# Side-chain changes in a minibinder against glutamyl-tRNA amidotransferase

The target is glutamyl-tRNA amidotransferase from the Terrabacteria group, possibly a single domain of it: MEYQQLQDEIKAAMKARDNHRRDILRQVHTELKAIEVNERREVTEADVDAMLKRVIKQTKETLDGSIKAGNNQERTDTLTEQVAILEGYLPKQVEGEELIALIDAVLADTGAATKKDMGRVMGELTKRTGGNFDKAAAAKELGSKLS

The starting design is an 84-residue minibinder: SRYARRQYRRYGRRAERVYRRHLRAGGTVDESEPISEPALELLDAIYDADFDKVESLIDTHLGNFTGQDLRQVVESFEDMEELL

Co-folded model of the target and the binder:
């Protein structure tokens, strides 16, 4: 996600009066603004993606605590929504049926047949997806398909 | 830009003074009340950084805004200043 795109999403949330979206996106922007100011460099797309992931992790930890406390369902609902909002801005990783289809294509293209080929297949999956795939699911699927 | 941030601060201070005066006069803010059409037009101009239109709408309408209108206008200036 580009830094300008994040700023545009915050502005759109303000215009739509979507307060939960505005608030969580502003939290991400505050952290990224600190990079721009303190490190005196441009905020990259990689910086934005990394910050989204960090805030998702923090927000999930807060959500788990709210669920355990069980005394404020409105707060729990808000945090649940905010996690979903942030996850929607990340590049969608290759997973599920799409991942299975990609694995089958790579196995066909490489001729990989045995578990000693695992690293070569994982390397090709990385090349084709830019590393954005469910690695645990891929390893599990390949473990069942490779002799 | 520095210019845009300065204009948001300038017009935000004007809106805030009117809002404070409304509250000191015993005025209330009804959050369930819909934002008036002139206030919505001002919000759009604020978000678009159209400061000529911001000034025109403030000069024409600010004195007639409800408490809800004023609160929303003040908040939008603050939000834009913080974003930049």

The site is mostly helical and rich in positive charge. The target's Lys11, Lys15, Arg22, Arg26 and Lys33 lie on helices, as do its nonpolar Ile10 and Met14, while its Arg17 sits in a loop. The binder faces this surface mainly with helices 2 and 4. All structures and outcomes here are computed predictions, and none has been confirmed by experiment.

## Round 1: Y47Q

What happens when Y47Q puts glutamine on the binder's helix 2?

The change is expected to hurt, so Tyr47 stays. The tyrosine rests against the target's Met14 and Lys15 and has a backbone hydrogen bond with its Lys11. With glutamine, the binder cannot be placed reliably. A polar amide is probably a poor cover for methionine and the hydrocarbon stem of lysine.

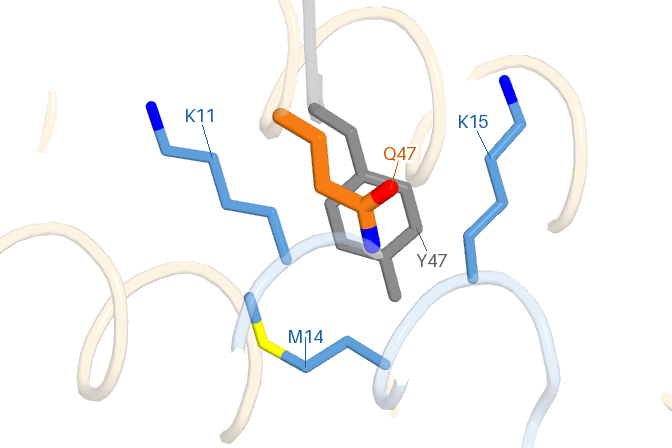
Y47Q, with the old side chain in gray, the new one in orange and the target's Lys11, Met14 and Lys15 in blue. Throughout, dashed lines are the polar contacts of just the one model drawn; the text counts only contacts that most of the models share.

## Round 2: Q72S

Does shortening a polar side chain on helix 4, with Q72S, matter?

Little difference is expected, and Gln72 is kept. Glutamine lies against the target's Arg17 and hydrogen-bonds to it, whereas serine makes no lasting contact. That link to Arg17 therefore seems dispensable.

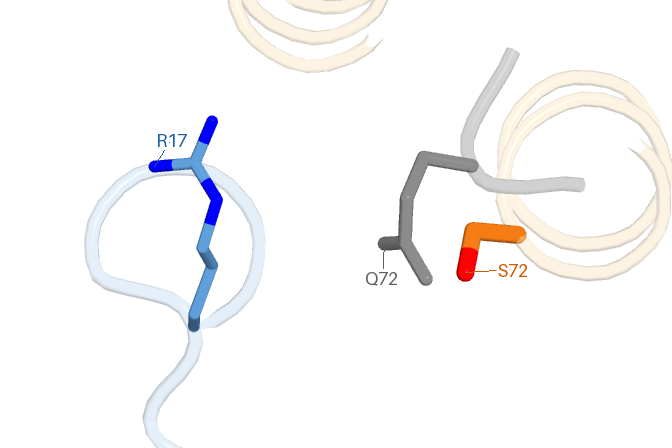
Q72S beside the target's Arg17.

## Round 3: D79H

How does the design fare with D79H on helix 4?

Histidine is expected to hurt and is not carried forward. The binder's Asp79 touches the target's Met14 and forms salt bridges with its Arg22 and Arg26. The histidine variant has no dependable modelled position, perhaps because a ring is too bulky for the space among these residues.

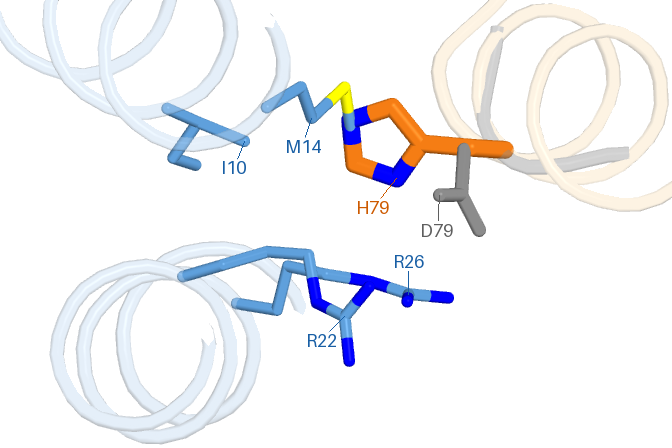
D79H laid onto the earlier design's pose, with the target's Ile10, Met14, Arg22 and Arg26.

## Round 4: L40N

What does L40N, a swap from nonpolar to polar on helix 2, do?

It is expected to help, and this variant becomes the best design so far. Leu40 has no stable contact with the target, but Asn40 hydrogen-bonds to the target's Arg17 through both backbone and side chain. The binder's Leu43 now packs against that arginine, and its Asp44 forms a salt bridge with it. Farther off, binder Asp79 gains packing on target Arg26, and binder Leu84 loses a backbone hydrogen bond to target Lys33. The amide plausibly holds Arg17 where helix 2 can gather around it.

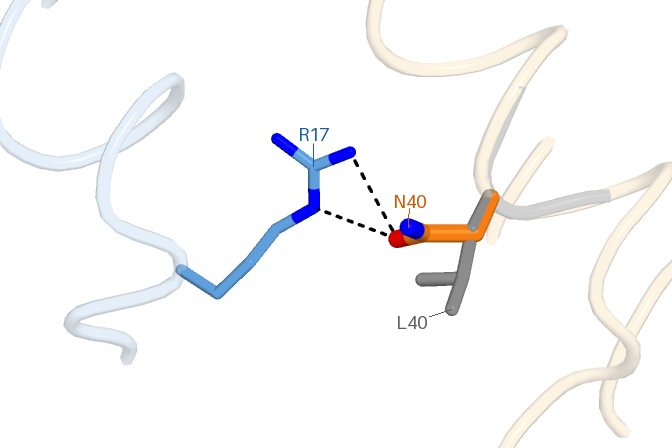
L40N and the target's Arg17, with the earlier binder laid onto the variant's pose.

## Round 5: L43I

Is the design sensitive to L43I, which trades leucine for its isomer on helix 2?

Yes, the swap is expected to hurt, and Leu43 remains. Both side chains lie against the target's Arg17, so the contacts do not explain the difference.

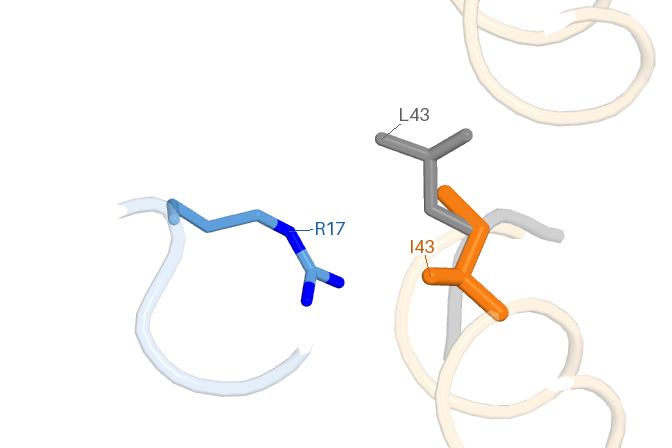
L43I next to the target's Arg17.

## Round 6: L83T

What follows from L83T, near the end of helix 4?

This change is expected to hurt badly and is dropped. The binder's Leu83 nestles among the target's Gln7, Ile10, Lys11 and His29. With threonine, no trustworthy arrangement of the complex emerges. A shorter, partly polar side chain probably cannot fill the space that leucine occupies.

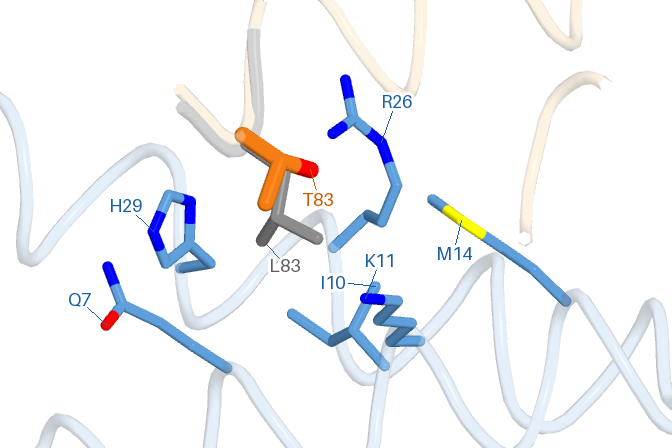
L83T laid onto the earlier design's pose, with target residues including Gln7, Ile10, Lys11 and His29.

## Round 7: R5N

Does removing a positive charge from helix 1, with R5N, alter the prediction?

Hardly at all, so Arg5 stays. The arginine sits near the target's Lys33, a like charge, while asparagine has no regular partner. Binder Leu84 regains its backbone hydrogen bond to Lys33, and binder Asp79 stops packing on target Arg26. Either the repulsion is mild or these shifts offset one another.

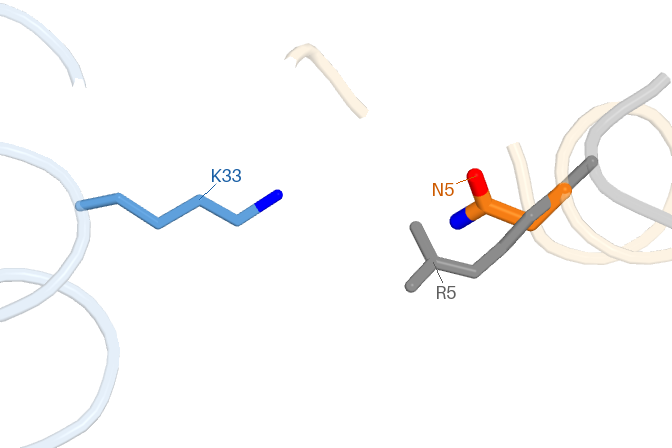
R5N with the target's Lys33.

## Round 8: Q68A

What comes of trimming a glutamine on helix 4 with Q68A?

It is expected neither to help nor to hurt, and Gln68 is retained. Neither side chain engages the target consistently, which probably accounts for the tolerance.

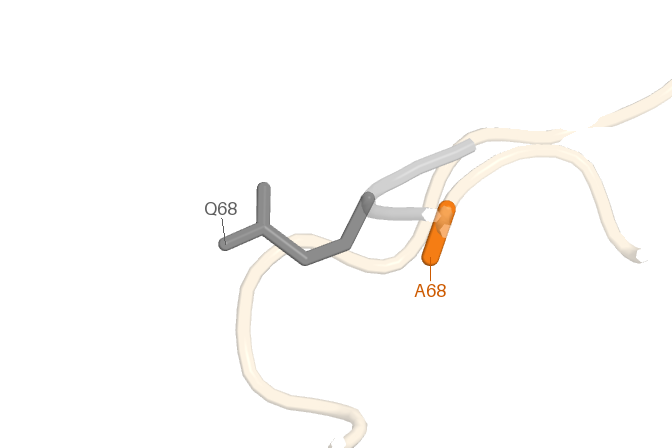
Q68A, with no target residue near enough to be drawn.

## Round 9: D48E

How does D48E, which lengthens an acid on helix 2, turn out?

The longer acid is expected to hurt, and the binder keeps Asp48. Aspartate forms a salt bridge with the target's Lys15, while the glutamate variant's placement is uncertain. Because the charge is identical, the likely cause is the added reach or flexibility.

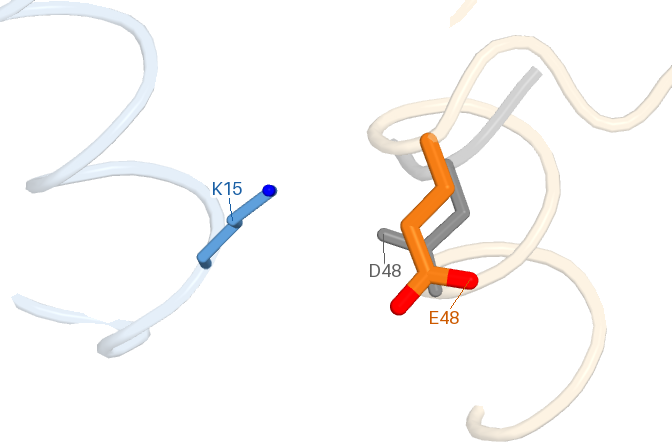
D48E beside the target's Lys15.

## Round 10: D79S

What if D79S replaces an acid on helix 4 with a small hydroxyl side chain?

The expected effect is neutral, so serine is not adopted. Asp79 packs on the target's Met14 and Arg26 and forms a salt bridge with the arginine. Ser79 still touches Met14 and hydrogen-bonds to Arg26 instead, while binder Glu82 loses a backbone hydrogen bond to target Lys33. Position 79 apparently does not need a negative charge.

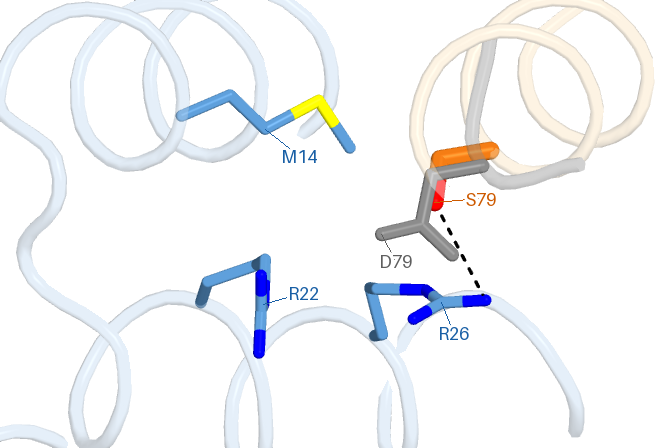
D79S among the target's Met14, Arg22 and Arg26.

## Round 11: D79T

How does threonine do at the same position, in D79T?

It is expected to help greatly, giving a new best design so far. Thr79 packs against the target's Arg26 and replaces the salt bridge with a hydrogen bond, though it lacks aspartate's contact with Met14 in this model. Threonine offers serine's hydroxyl plus a methyl group, without histidine's bulk, so a snugger fit is a reasonable inference.

Other contacts shift too. Binder Tyr47 trades packing on target Met14 for Lys11, binder Gln72 hydrogen-bonds to target Asn19, and binder Asp48 loses its salt bridge with target Lys15. Among like charges, binder Arg5 moves away from target Lys33, while binder Glu31 approaches target Glu74.

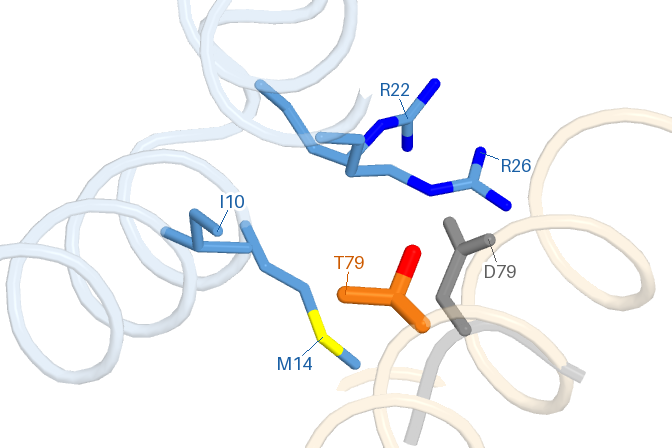
D79T with the target's Ile10, Met14, Arg22 and Arg26.

## Round 12: Y47V

What is the effect of Y47V, which exchanges a ring on helix 2 for a small branched side chain?

Valine is expected to help and joins the best design so far. Tyr47 at this stage lies against the target's Lys11 and Lys15. Val47 reaches both and Met14 as well, and the salt bridge from binder Asp48 to target Lys15 returns. Taken with the glutamine result, this suggests that the position favors compact nonpolar packing and needs no ring.

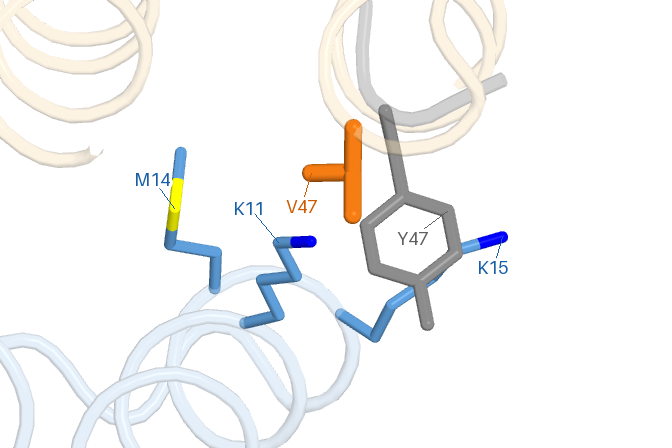
Y47V against the target's Lys11, Met14 and Lys15.

## Round 13: L43I

With Thr79 and Val47 now in the binder, what does L43I do?

This time no real change is expected, and Leu43 is kept. Either isomer again packs on the target's Arg17. The contacts do not show why the outcome differs from round 5, but the effect of a change can depend on the design around it.

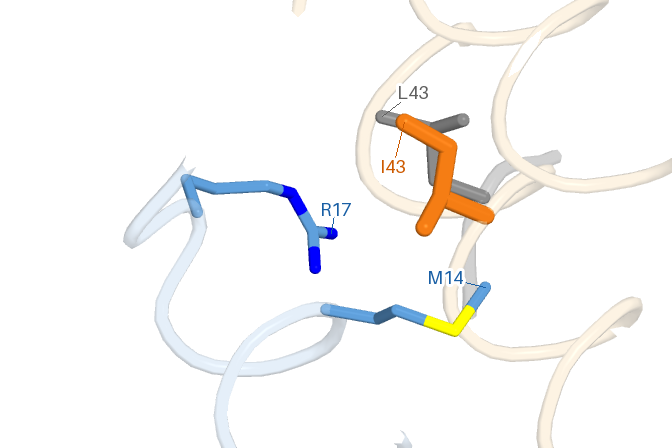
L43I with the target's Met14 and Arg17.

## Round 14: E82W

How does a large aromatic side chain on helix 4, from E82W, fare?

It is expected to hurt, so Glu82 stays. Glutamate forms a salt bridge with the target's Arg26. Tryptophan gives that up to lie against the target's Thr30 and Lys33, with a backbone hydrogen bond to the lysine. Binder Leu83 also loses touch with target Gln7, and binder Glu75 moves away from the like charge of target Asp23. The new contacts seem not to repay the lost salt bridge and packing.

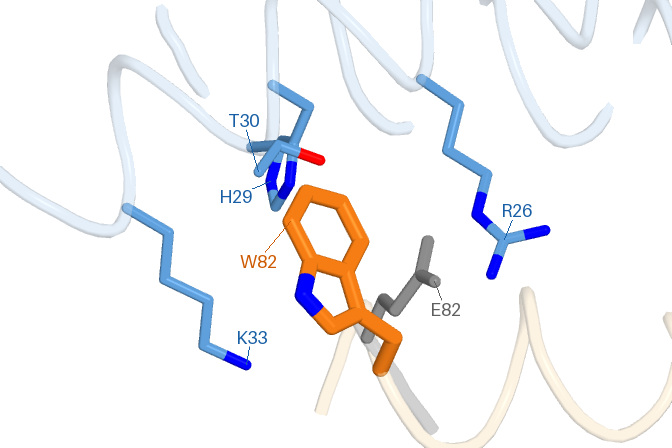
E82W near the target's Arg26, His29, Thr30 and Lys33.

## Round 15: Q72E

Does adding a negative charge to helix 4 with Q72E make a difference?

The prediction is about the same, and Gln72 remains. Both residues hydrogen-bond to the target's Asn19, and glutamate adds a salt bridge with its Arg22. Meanwhile the binder's Glu75 switches from Arg22 to target Arg26. Rearranging these charge pairs appears to bring no net gain.

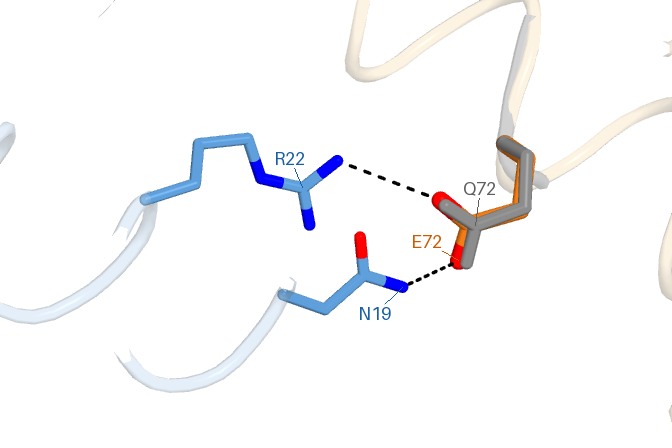
Q72E beside the target's Asn19 and Arg22.

## Round 16: L83Y

What happens when L83Y places a ring near the end of helix 4?

Tyrosine is expected to hurt severely, and Leu83 is retained. Leucine contacts the target's Gln7, Ile10, Lys11 and His29. Tyrosine keeps Gln7 and Lys11 and adds a hydrogen bond to target Gln4, but loses Ile10 and His29. Since the smaller threonine also fares poorly, this spot seems to call for leucine's size and wholly nonpolar character.

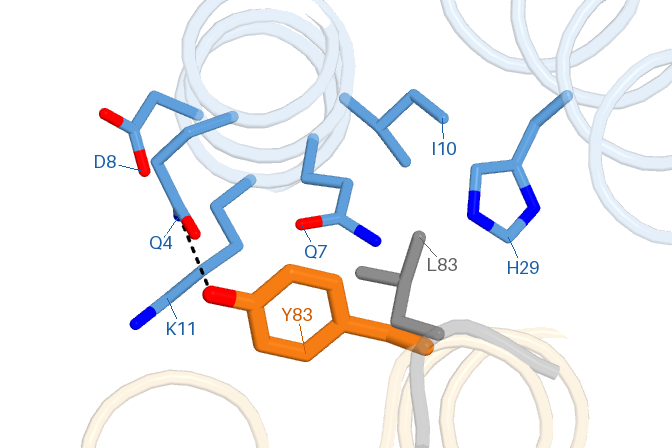
L83Y with target residues including Gln4, Gln7, Ile10, Lys11 and His29.

## Round 17: E78R

What does reversing a charge on helix 4 with E78R do?

It is expected to leave things much as they are, so Glu78 stays. Both side chains only graze the target's Arg26, which may be why the reversal is tolerated. The binder's Glu75 moves its salt bridge from target Arg22 to Arg26 and draws away from target Asp23.

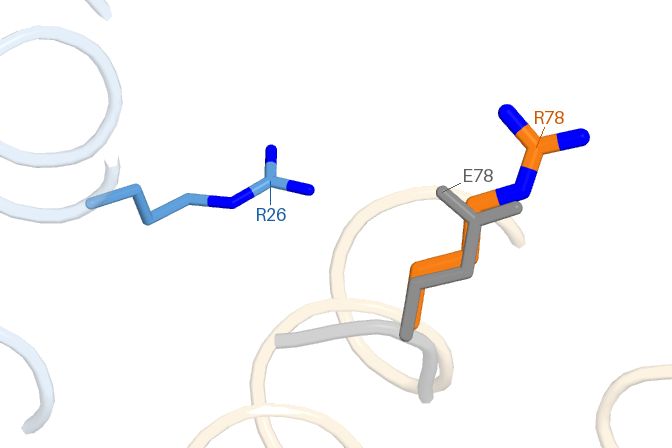
E78R with the target's Arg26.

## What this target wants from a binder

The best design overall carries L40N, Y47V and D79T. It ranks far above the start, and its interface is predicted with confidence: SRYARRQYRRYGRRAERVYRRHLRAGGTVDESEPISEPANELLDAIVDADFDKVESLIDTHLGNFTGQDLRQVVESFETMEELL

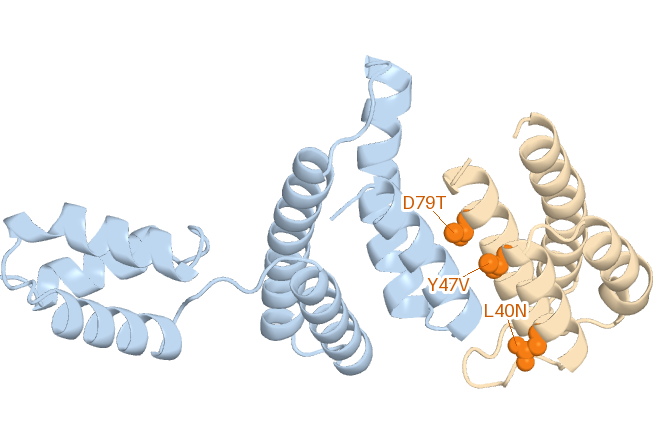
The whole final complex, with the target in pale blue, the binder in pale orange and the side chains that differ from the start as orange spheres.

On the binder's helix 2, the predictions favor surrounding the target's Arg17 with a hydrogen-bonding Asn40, a nonpolar Leu43 and an acidic Asp44. They prefer a compact nonpolar Val47 against the target's Lys11, Met14 and Lys15, with the short acid Asp48 paired to Lys15.

On helix 4, they favor the small, branched, hydroxyl-bearing Thr79 at the target's Met14 and Arg26, an acidic Glu82 for that same arginine, and Leu83 against the target's Ile10 and His29. The binder's Glu75 and Met80 also line the interface but are not varied, while positions 5, 68, 72 and 78 tolerate the changes tried.

The predictions argue against glutamine at binder position 47, a longer acid at 48, rings at 79 or 82 and, most strongly, threonine or tyrosine at 83. Isoleucine at 43 is neutral at best. Although the site is positively charged, they favor close fit and well-placed hydrogen bonds over simply adding negative charge.